Side-chain edits in a minibinder against a HipA N-terminal subdomain 1 domain-containing protein

The target was a HipA N-terminal subdomain 1 domain-containing protein: MSRKGKVFNQGVLAGLLEESEEGYIFQYDSDYLARSGSRPICLTMPKQKEPYVSEHLFPFFHGLLAEGVTKDLQCRDLKIDENDHFGRLLKTANFDIIGSVTVEEGLSL

The starting binder was a 66-residue minibinder: QTREELEAFARELAAEIRRYFGGDPAMREIARKDFELNLENYARHYPGFSKDEIRAAFERALEEAQ

Structure prediction before any mutation:
């Protein structure tokens, strides 16, 4: 009953982002944490084994979403509810145009 | 971990929150709640600073981001 996204940094799997009834969880991948020289996905989410939790989509991930005209076109063309921020992330952040972090829709593991 | 690093972290987090929630006071309170949920995580990354000092840096950055 939860939605999940695989989070990649520079093409390397960095972690798993999960939406549930209780909010959002981001967990760094254990192999990613063990990788020498791997960088955190962003300044506000340093590397750690413990999960990050939030009642709302983490601000960093919300910041990956398009705004303005691009948002309107994406949501109209893909038939996405613009207020479903996690759904937008799963459908539109799988191609890295601006930064190093991408999100690919995952099914339950 | 230096004060400069803590301040940069706080400013980036505040900037992300402003982008997501804007300047809405009610949404700012939600952001404070989410910050508190993760304060233990932040304290582990800034062991030279107390939770109160980290919170103060966040609140000041959040106020500057208005």
């Amino acid at each position: 009953m939860s939605r999940k996204g695989k989070v990649f940094n520079q093409g390397v799997l960095a972690g798993l982002l999960e939406e549930s009834e209780e909010g959002y969880i981001f967990q760094y991948d254990s192999d990613y944490l063990a990788r020498s020289g791997s960088r955190p996905i962003c300044l506000t989410m340093p590397k750690q084994k413990e999960p990050y939790v939030s009642e709302h989509l983490f601000p960093f991930f919300h910041g990956l979403l398009a705004e303005g005209v691009t948002k309107d076109l994406q949501c109209r063309d893909l038939k996405i509810d613009e207020n479903d921020h996690f759904g937008r992330l799963l459908k539109t952040a799988n191609f890295d145009i601006i930064g190093s972090v991408t999100v690919e829709e995952g099914l339950s593991l | 971990q230096t004060r400069e690093e803590l301040e940069a972290f706080a400013r980036e987090l505040a900037a992300e929150i402003r982008r997501y929630f804007g300047g809405d006071p009610a949404m700012r309170e939600i952001a404070r709640k989410d910050f508190e949920l993760n304060l233990e995580n932040y304290a582990r990354h800034y062991p030279g600073f107390s939770k109160d000092e980290i919170r103060a840096a966040f609140e000041r950055a959040l106020e500057e981001a208005q």

All structures and binding outcomes described here were computed, not measured.

The first design carried L13E, in the binder's first helix, where Leu13 rested against target Thr44. It scored below the starting binder, which remained the template. The variant could not be placed reliably on the target, possibly because a carboxylate is costly to bury where a leucine fitted.

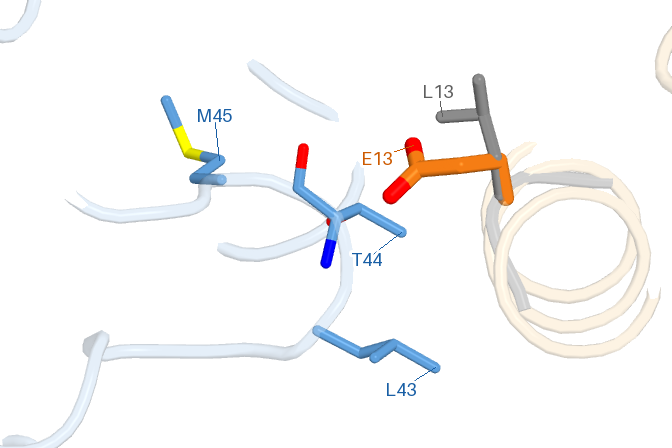
L13E laid onto the template's pose near target Leu43, Thr44 and Met45, with the old side chain gray, the new one orange and target residues blue. Only one of the repeated predictions is pictured each time, with dashes for its possible hydrogen bonds; only those that persist from model to model count as bonds in the text.

R19K changed a first-helix arginine that only grazed target Glu67. The design scored about level with the template and was set aside. Lys19 lay against target Gly63 and hydrogen-bonded to its backbone, suggesting that either long, positive side chain could be accommodated.

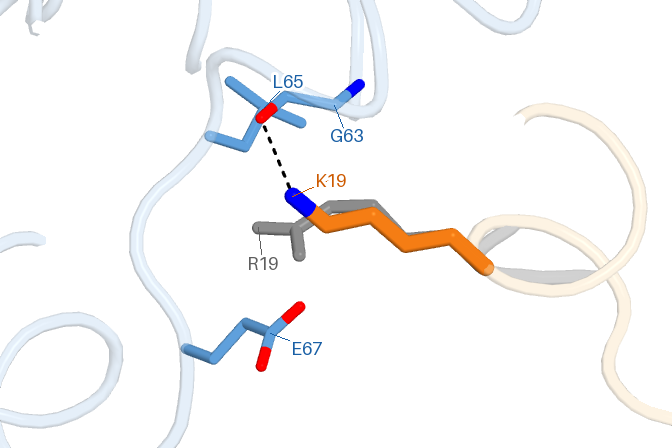
R19K with target Gly63, Leu65 and Glu67.

Binder Tyr20, also in the first helix, lay against target Leu57, Pro59 and His62. With Y20L, the design scored below the template. No dependable binding mode emerged; leucine probably lacked the reach and flat face with which the ring covered this patch.

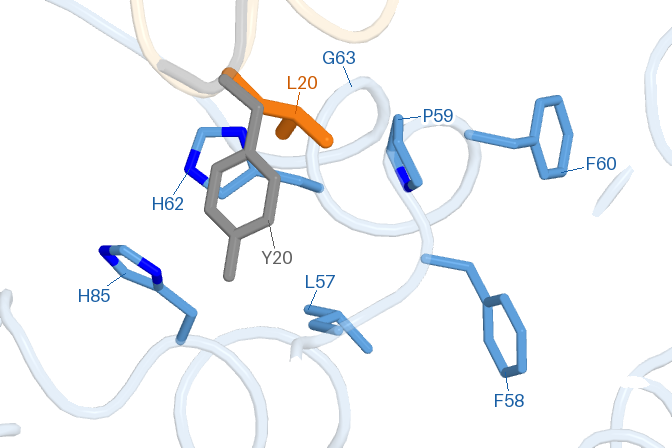
Y20L laid onto the template's pose, with target residues including Leu57, Pro59 and His62.

In the second helix, N38F replaced an asparagine hydrogen-bonded to the backbone of target Val53. This design scored below the template, and its placement was uncertain. Phenylalanine cannot supply that bond, and its bulk may have crowded the target strand.

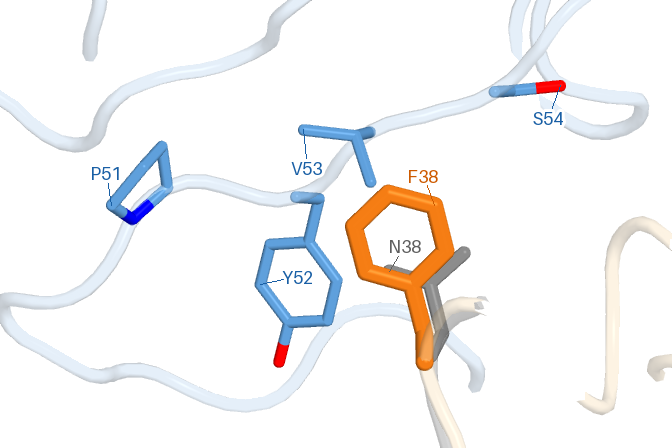
N38F laid onto the template's pose beside target Pro51, Tyr52, Val53 and Ser54.

F21Y added a hydroxyl to a first-helix ring that had no consistent target contact. The design scored above the template and took its place. Tyr21 only brushed target His56, while binder Tyr20 gained a hydrogen bond to target His85. The benefit may therefore have come indirectly, through the seating of the neighboring ring.

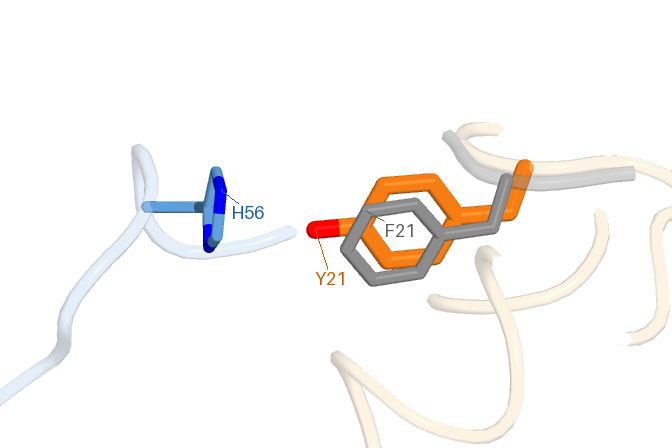
F21Y with target His56.

A8I+Y20L altered two first-helix residues: Ala8, which lightly touched target Leu43, and Tyr20, which met target Leu57, Pro59, His62 and His85. The pair scored far below the template and gave no reliable complex. Losing the tyrosine probably contributed, given the earlier Y20L result, but the effect of Ile8 was not isolated.

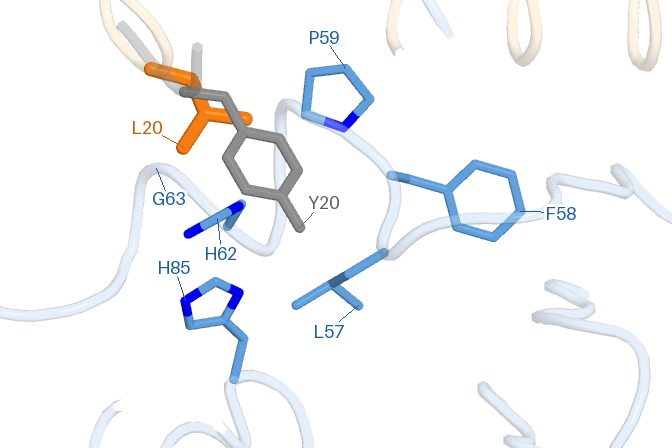
Y20L with target residues including Leu57, Pro59, His62 and His85.

The next design combined F9M+I17Y+R44K. In the first helix, Phe9 contacted target Thr44 and Ile17 contacted target Pro59; in the second, Arg44 formed a salt bridge with target Glu50 and a hydrogen bond to target Gln48. It scored about the same as the template, which was retained. Met9 shifted to target Leu43, Tyr17 stayed on Pro59, and Lys44 kept only the salt bridge. Binder Tyr21 gained a bond to the backbone of target Leu57, while Tyr20 lost its bond to His85, so gains and losses may have cancelled.

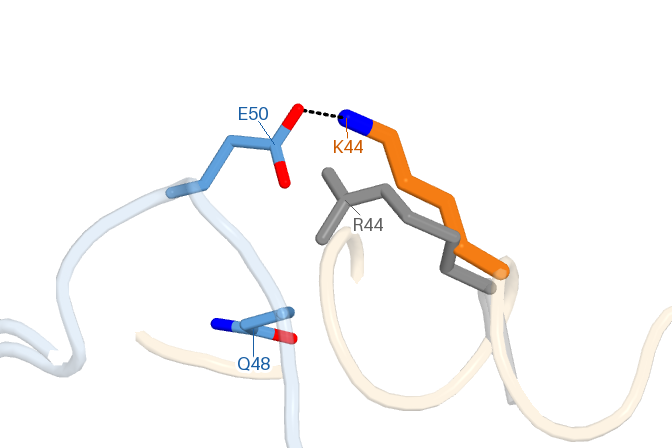
R44K with target Gln48 and Glu50.

E16Y+L37Y+R44H also spanned both helices. Binder Glu16 had hydrogen-bonded to target Thr44 and lain along Pro59 and Phe60, binder Leu37 had touched target Ser54, and binder Arg44 had engaged target Gln48 and Glu50. The result scored far below the template, with no trustworthy placement. Crowding by the new rings or loss of the salt bridge could have been responsible, but the edits could not be separated.

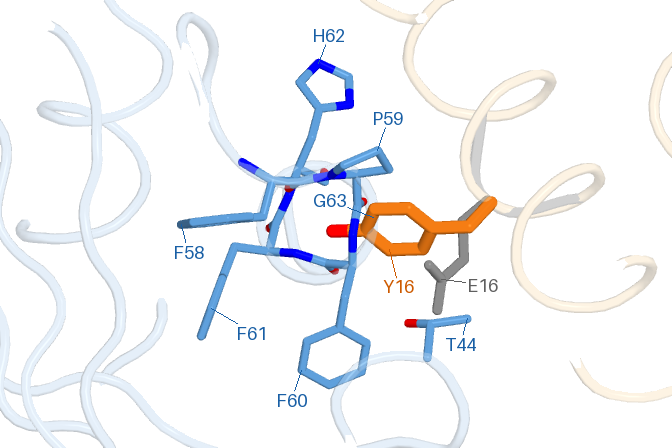
E16Y laid onto the template's pose, with target residues including Thr44, Pro59 and Phe60.

N41I removed a second-helix asparagine that hydrogen-bonded to target Gln48 and the backbone of target Pro51. It scored below the template and had no well-defined bound position. As at binder position 38, a small amide seemed to suit the target's exposed polar groups better than a hydrophobic side chain did.

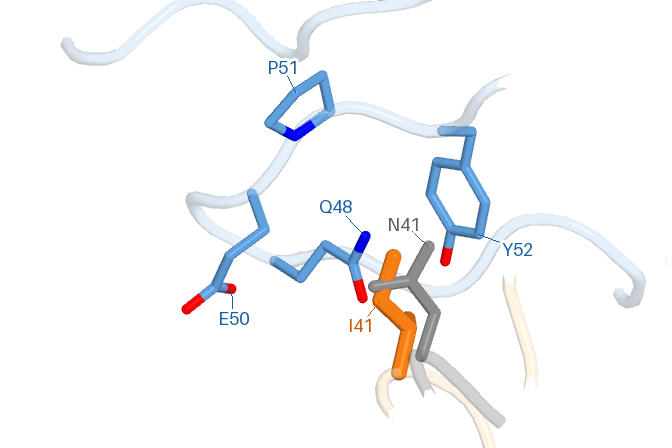
N41I with target Gln48, Glu50, Pro51 and Tyr52.

In F9M+I30H, the outgoing residues were Phe9, against target Thr44, and second-helix Ile30, against target His56. Scoring above the template, this design replaced it. Met9 contacted target Leu43, and His30 kept the His56 contact while adding a hydrogen bond. Binder Asp34 also gained bonds to His56, and binder Tyr42 bonded to the backbone of target Thr44. The richer polar network was a plausible cause, although neither edit was tested alone.

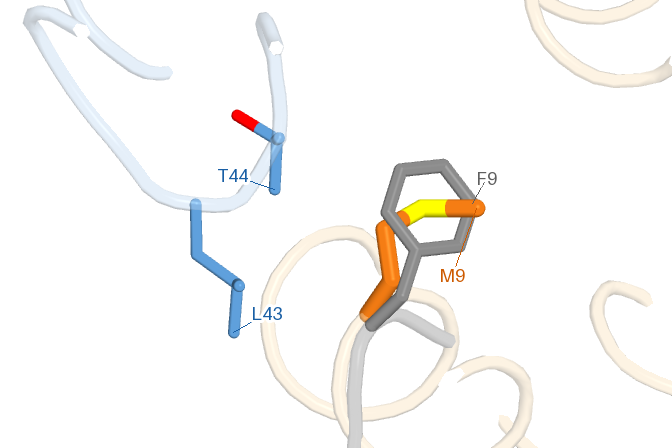
F9M with target Leu43 and Thr44.

L37R put a positive charge in the second helix, where leucine had touched target Ser54. The design scored below the template. Arg37 reached target Val53 and formed a salt bridge with target Glu55, but binder Asp34 lost its bond to the target His56 backbone, and binder Ile17 left target Pro59. The new charge pair apparently did not repay the disturbance to other contacts.

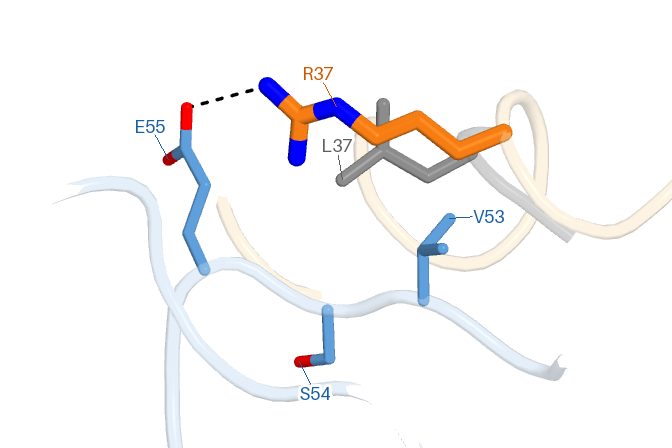
L37R with target Val53, Ser54 and Glu55.

E16G+K33R+H45E followed. Binder Glu16 had contacted target Thr44, Pro59 and Phe60; in the second helix, Lys33 had paired with target Glu55, and His45 had met target Pro46 and hydrogen-bonded to Gln48. This combination scored above the template, and all three edits were carried forward. Arg33 preserved the salt bridge, Glu45 kept only the Pro46 contact, and Gly16 scarcely reached Pro59. Meanwhile, binder Tyr20 gained contact with target Gly63, binder Tyr21 bonded to the target Leu57 backbone, and binder Asn38 met target Tyr52. Glycine usually destabilizes a helix, but removing the side chain here may have let the tyrosines settle closer.

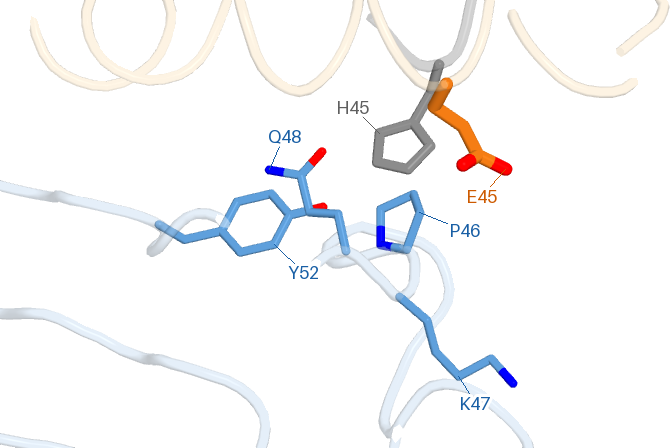
H45E with target Pro46, Lys47, Gln48 and Tyr52.

E12R reversed the charge of a first-helix residue lying against target Leu43 and Thr44. It scored far below the template, and no convincing complex was predicted. Glu12 had no salt bridge to the target, so its contacts did not explain the size of the loss; arginine's length or charge may have been unsuitable.

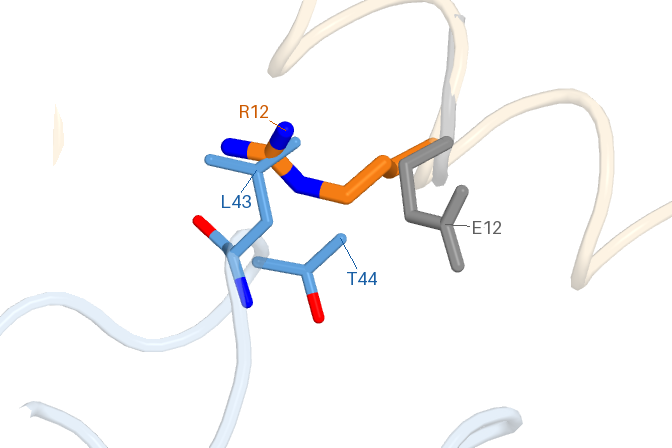
E12R laid onto the template's pose beside target Leu43 and Thr44.

R44K was then tried alone, at the binder arginine paired with target Glu50. The design scored on a par with the template and was not adopted. Lys44 retained the salt bridge and leaned on target Gln48, suggesting that positive charge mattered more than the group carrying it.

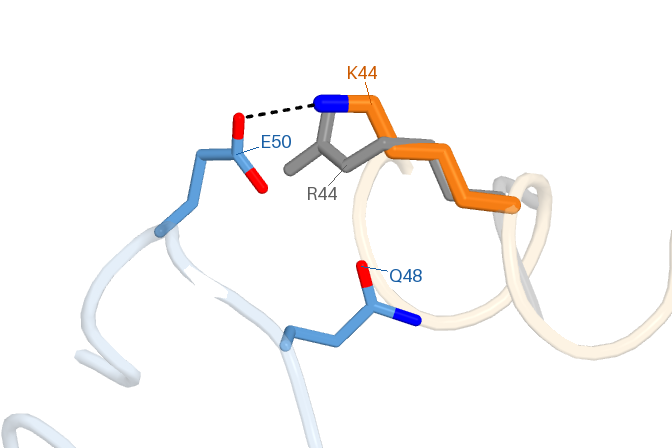
R44K with target Gln48 and Glu50.

R28W changed a second-helix arginine with no persistent target contact. This design scored above its predecessor and became the template. Trp28 made no stable contact either, although binder Tyr21 gained contact with target His62 and binder Asp34 lost some packing against target Glu55. The contacts did not readily explain the gain, which may have reflected a change in how the helices sat together.

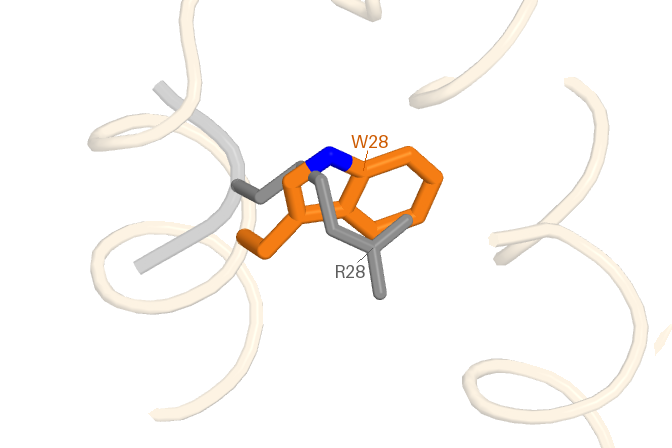
R28W, with no target residue close enough to be drawn.

G16E+R18K+H30I restored two starting residues and changed first-helix Arg18, which had no regular target partner. Binder Gly16 had been marginally in touch with target Pro59, while binder His30 had rested on target His56 and by now hydrogen-bonded to Glu55. The design scored far below the template. Glu16 recovered its old contacts, and Ile30 touched His56 without a hydrogen bond. However, binder Tyr20 lost target Gly63, and binder Tyr21 lost target Leu57 and His62. This fitted the idea that a side chain at position 16 held the tyrosines away, although the other edits could also have contributed.

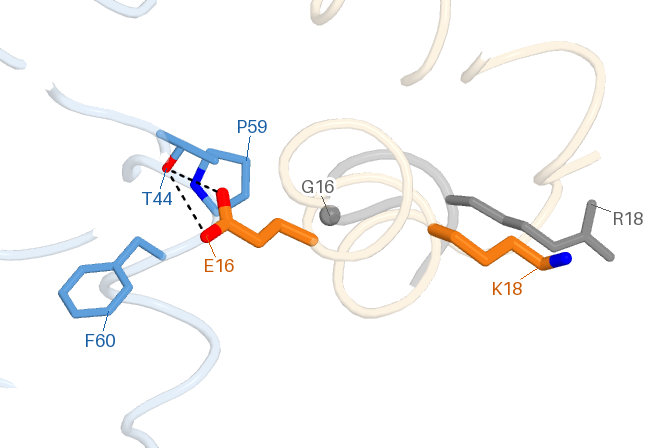
G16E+R18K with target Thr44, Pro59 and Phe60.

E7L replaced a first-helix glutamate that did not consistently reach the target. It scored neither clearly above nor below the template, which was kept. Leu7 likewise found no lasting partner, and renewed packing of binder Asp34 against target Glu55 appeared to matter little.

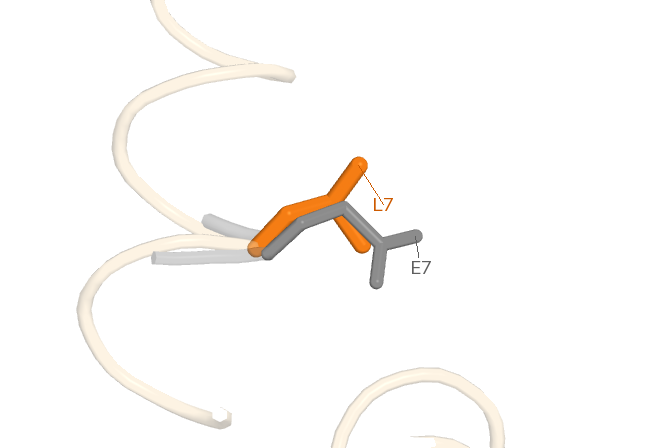
E7L, with no target residue near enough to be shown.

L13Y+D34L changed Leu13, against target Thr44, and second-helix Asp34, which hydrogen-bonded to target Ser54 and the Glu55 backbone while sitting near that glutamate's negative charge. The pair scored far below the template and could not be positioned with confidence. Any relief of charge repulsion was presumably outweighed by the lost hydrogen bonds, the added bulk at position 13, or both.

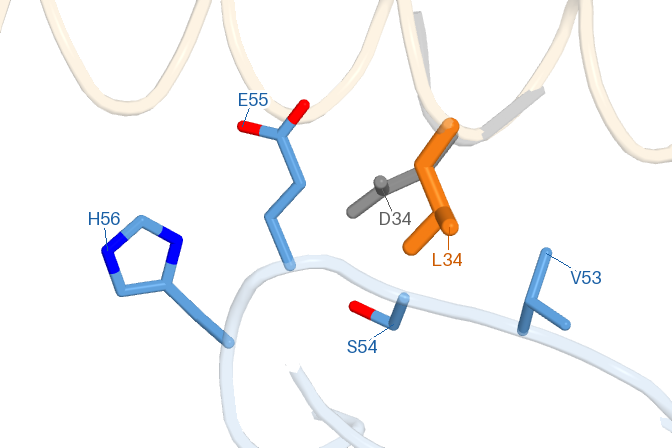
D34L laid onto the template's pose beside target Val53, Ser54, Glu55 and His56.

The best design carried F9M+E16G+F21Y+R28W+I30H+K33R+H45E, scored far above the start and had a confidently predicted interface: QTREELEAMARELAAGIRRYYGGDPAMWEHARRDFELNLENYAREYPGFSKDEIRAAFERALEEAQ

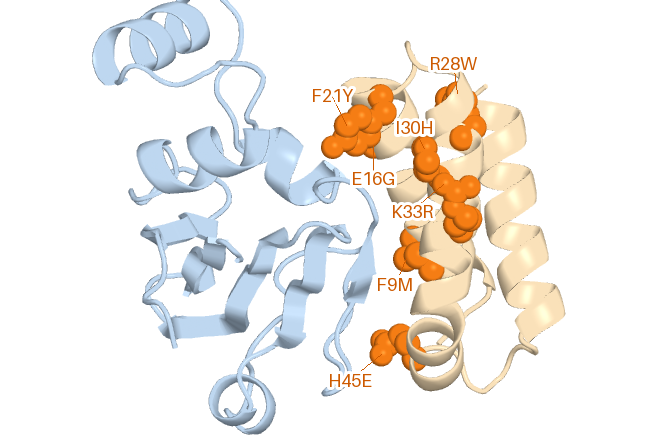
The final complex, with the target pale blue, the binder pale orange and side chains that differ from the start as orange spheres.

Overall, the predictions favored a first helix that supplied close packing: Met9, Glu12 and Leu13 against the target's Leu43–Thr44 loop, Tyr20 across target Pro59, His62 and Gly63, and Tyr21 bonded to the target Leu57 backbone. On the second helix they favored small hydrogen-bonding residues, with Asp34, Asn38 and Asn41 following the target backbone from Glu55 to Pro51. Positive side chains at binder positions 33 and 44 flanked these, pairing with target Glu55 and Glu50. Binder Trp28 helped without a steady contact, whereas Met9, Gly16, His30, Arg33 and Glu45 were supported only in combinations.

Predicted binding suffered with glutamate at binder position 13, arginine at 12 or 37, leucine at 20, or the hydrophobic replacements tried at 38 and 41. The predictions generally favored preserving the tyrosine contacts and the hydrogen bonds to the target backbone over adding local contacts at their expense.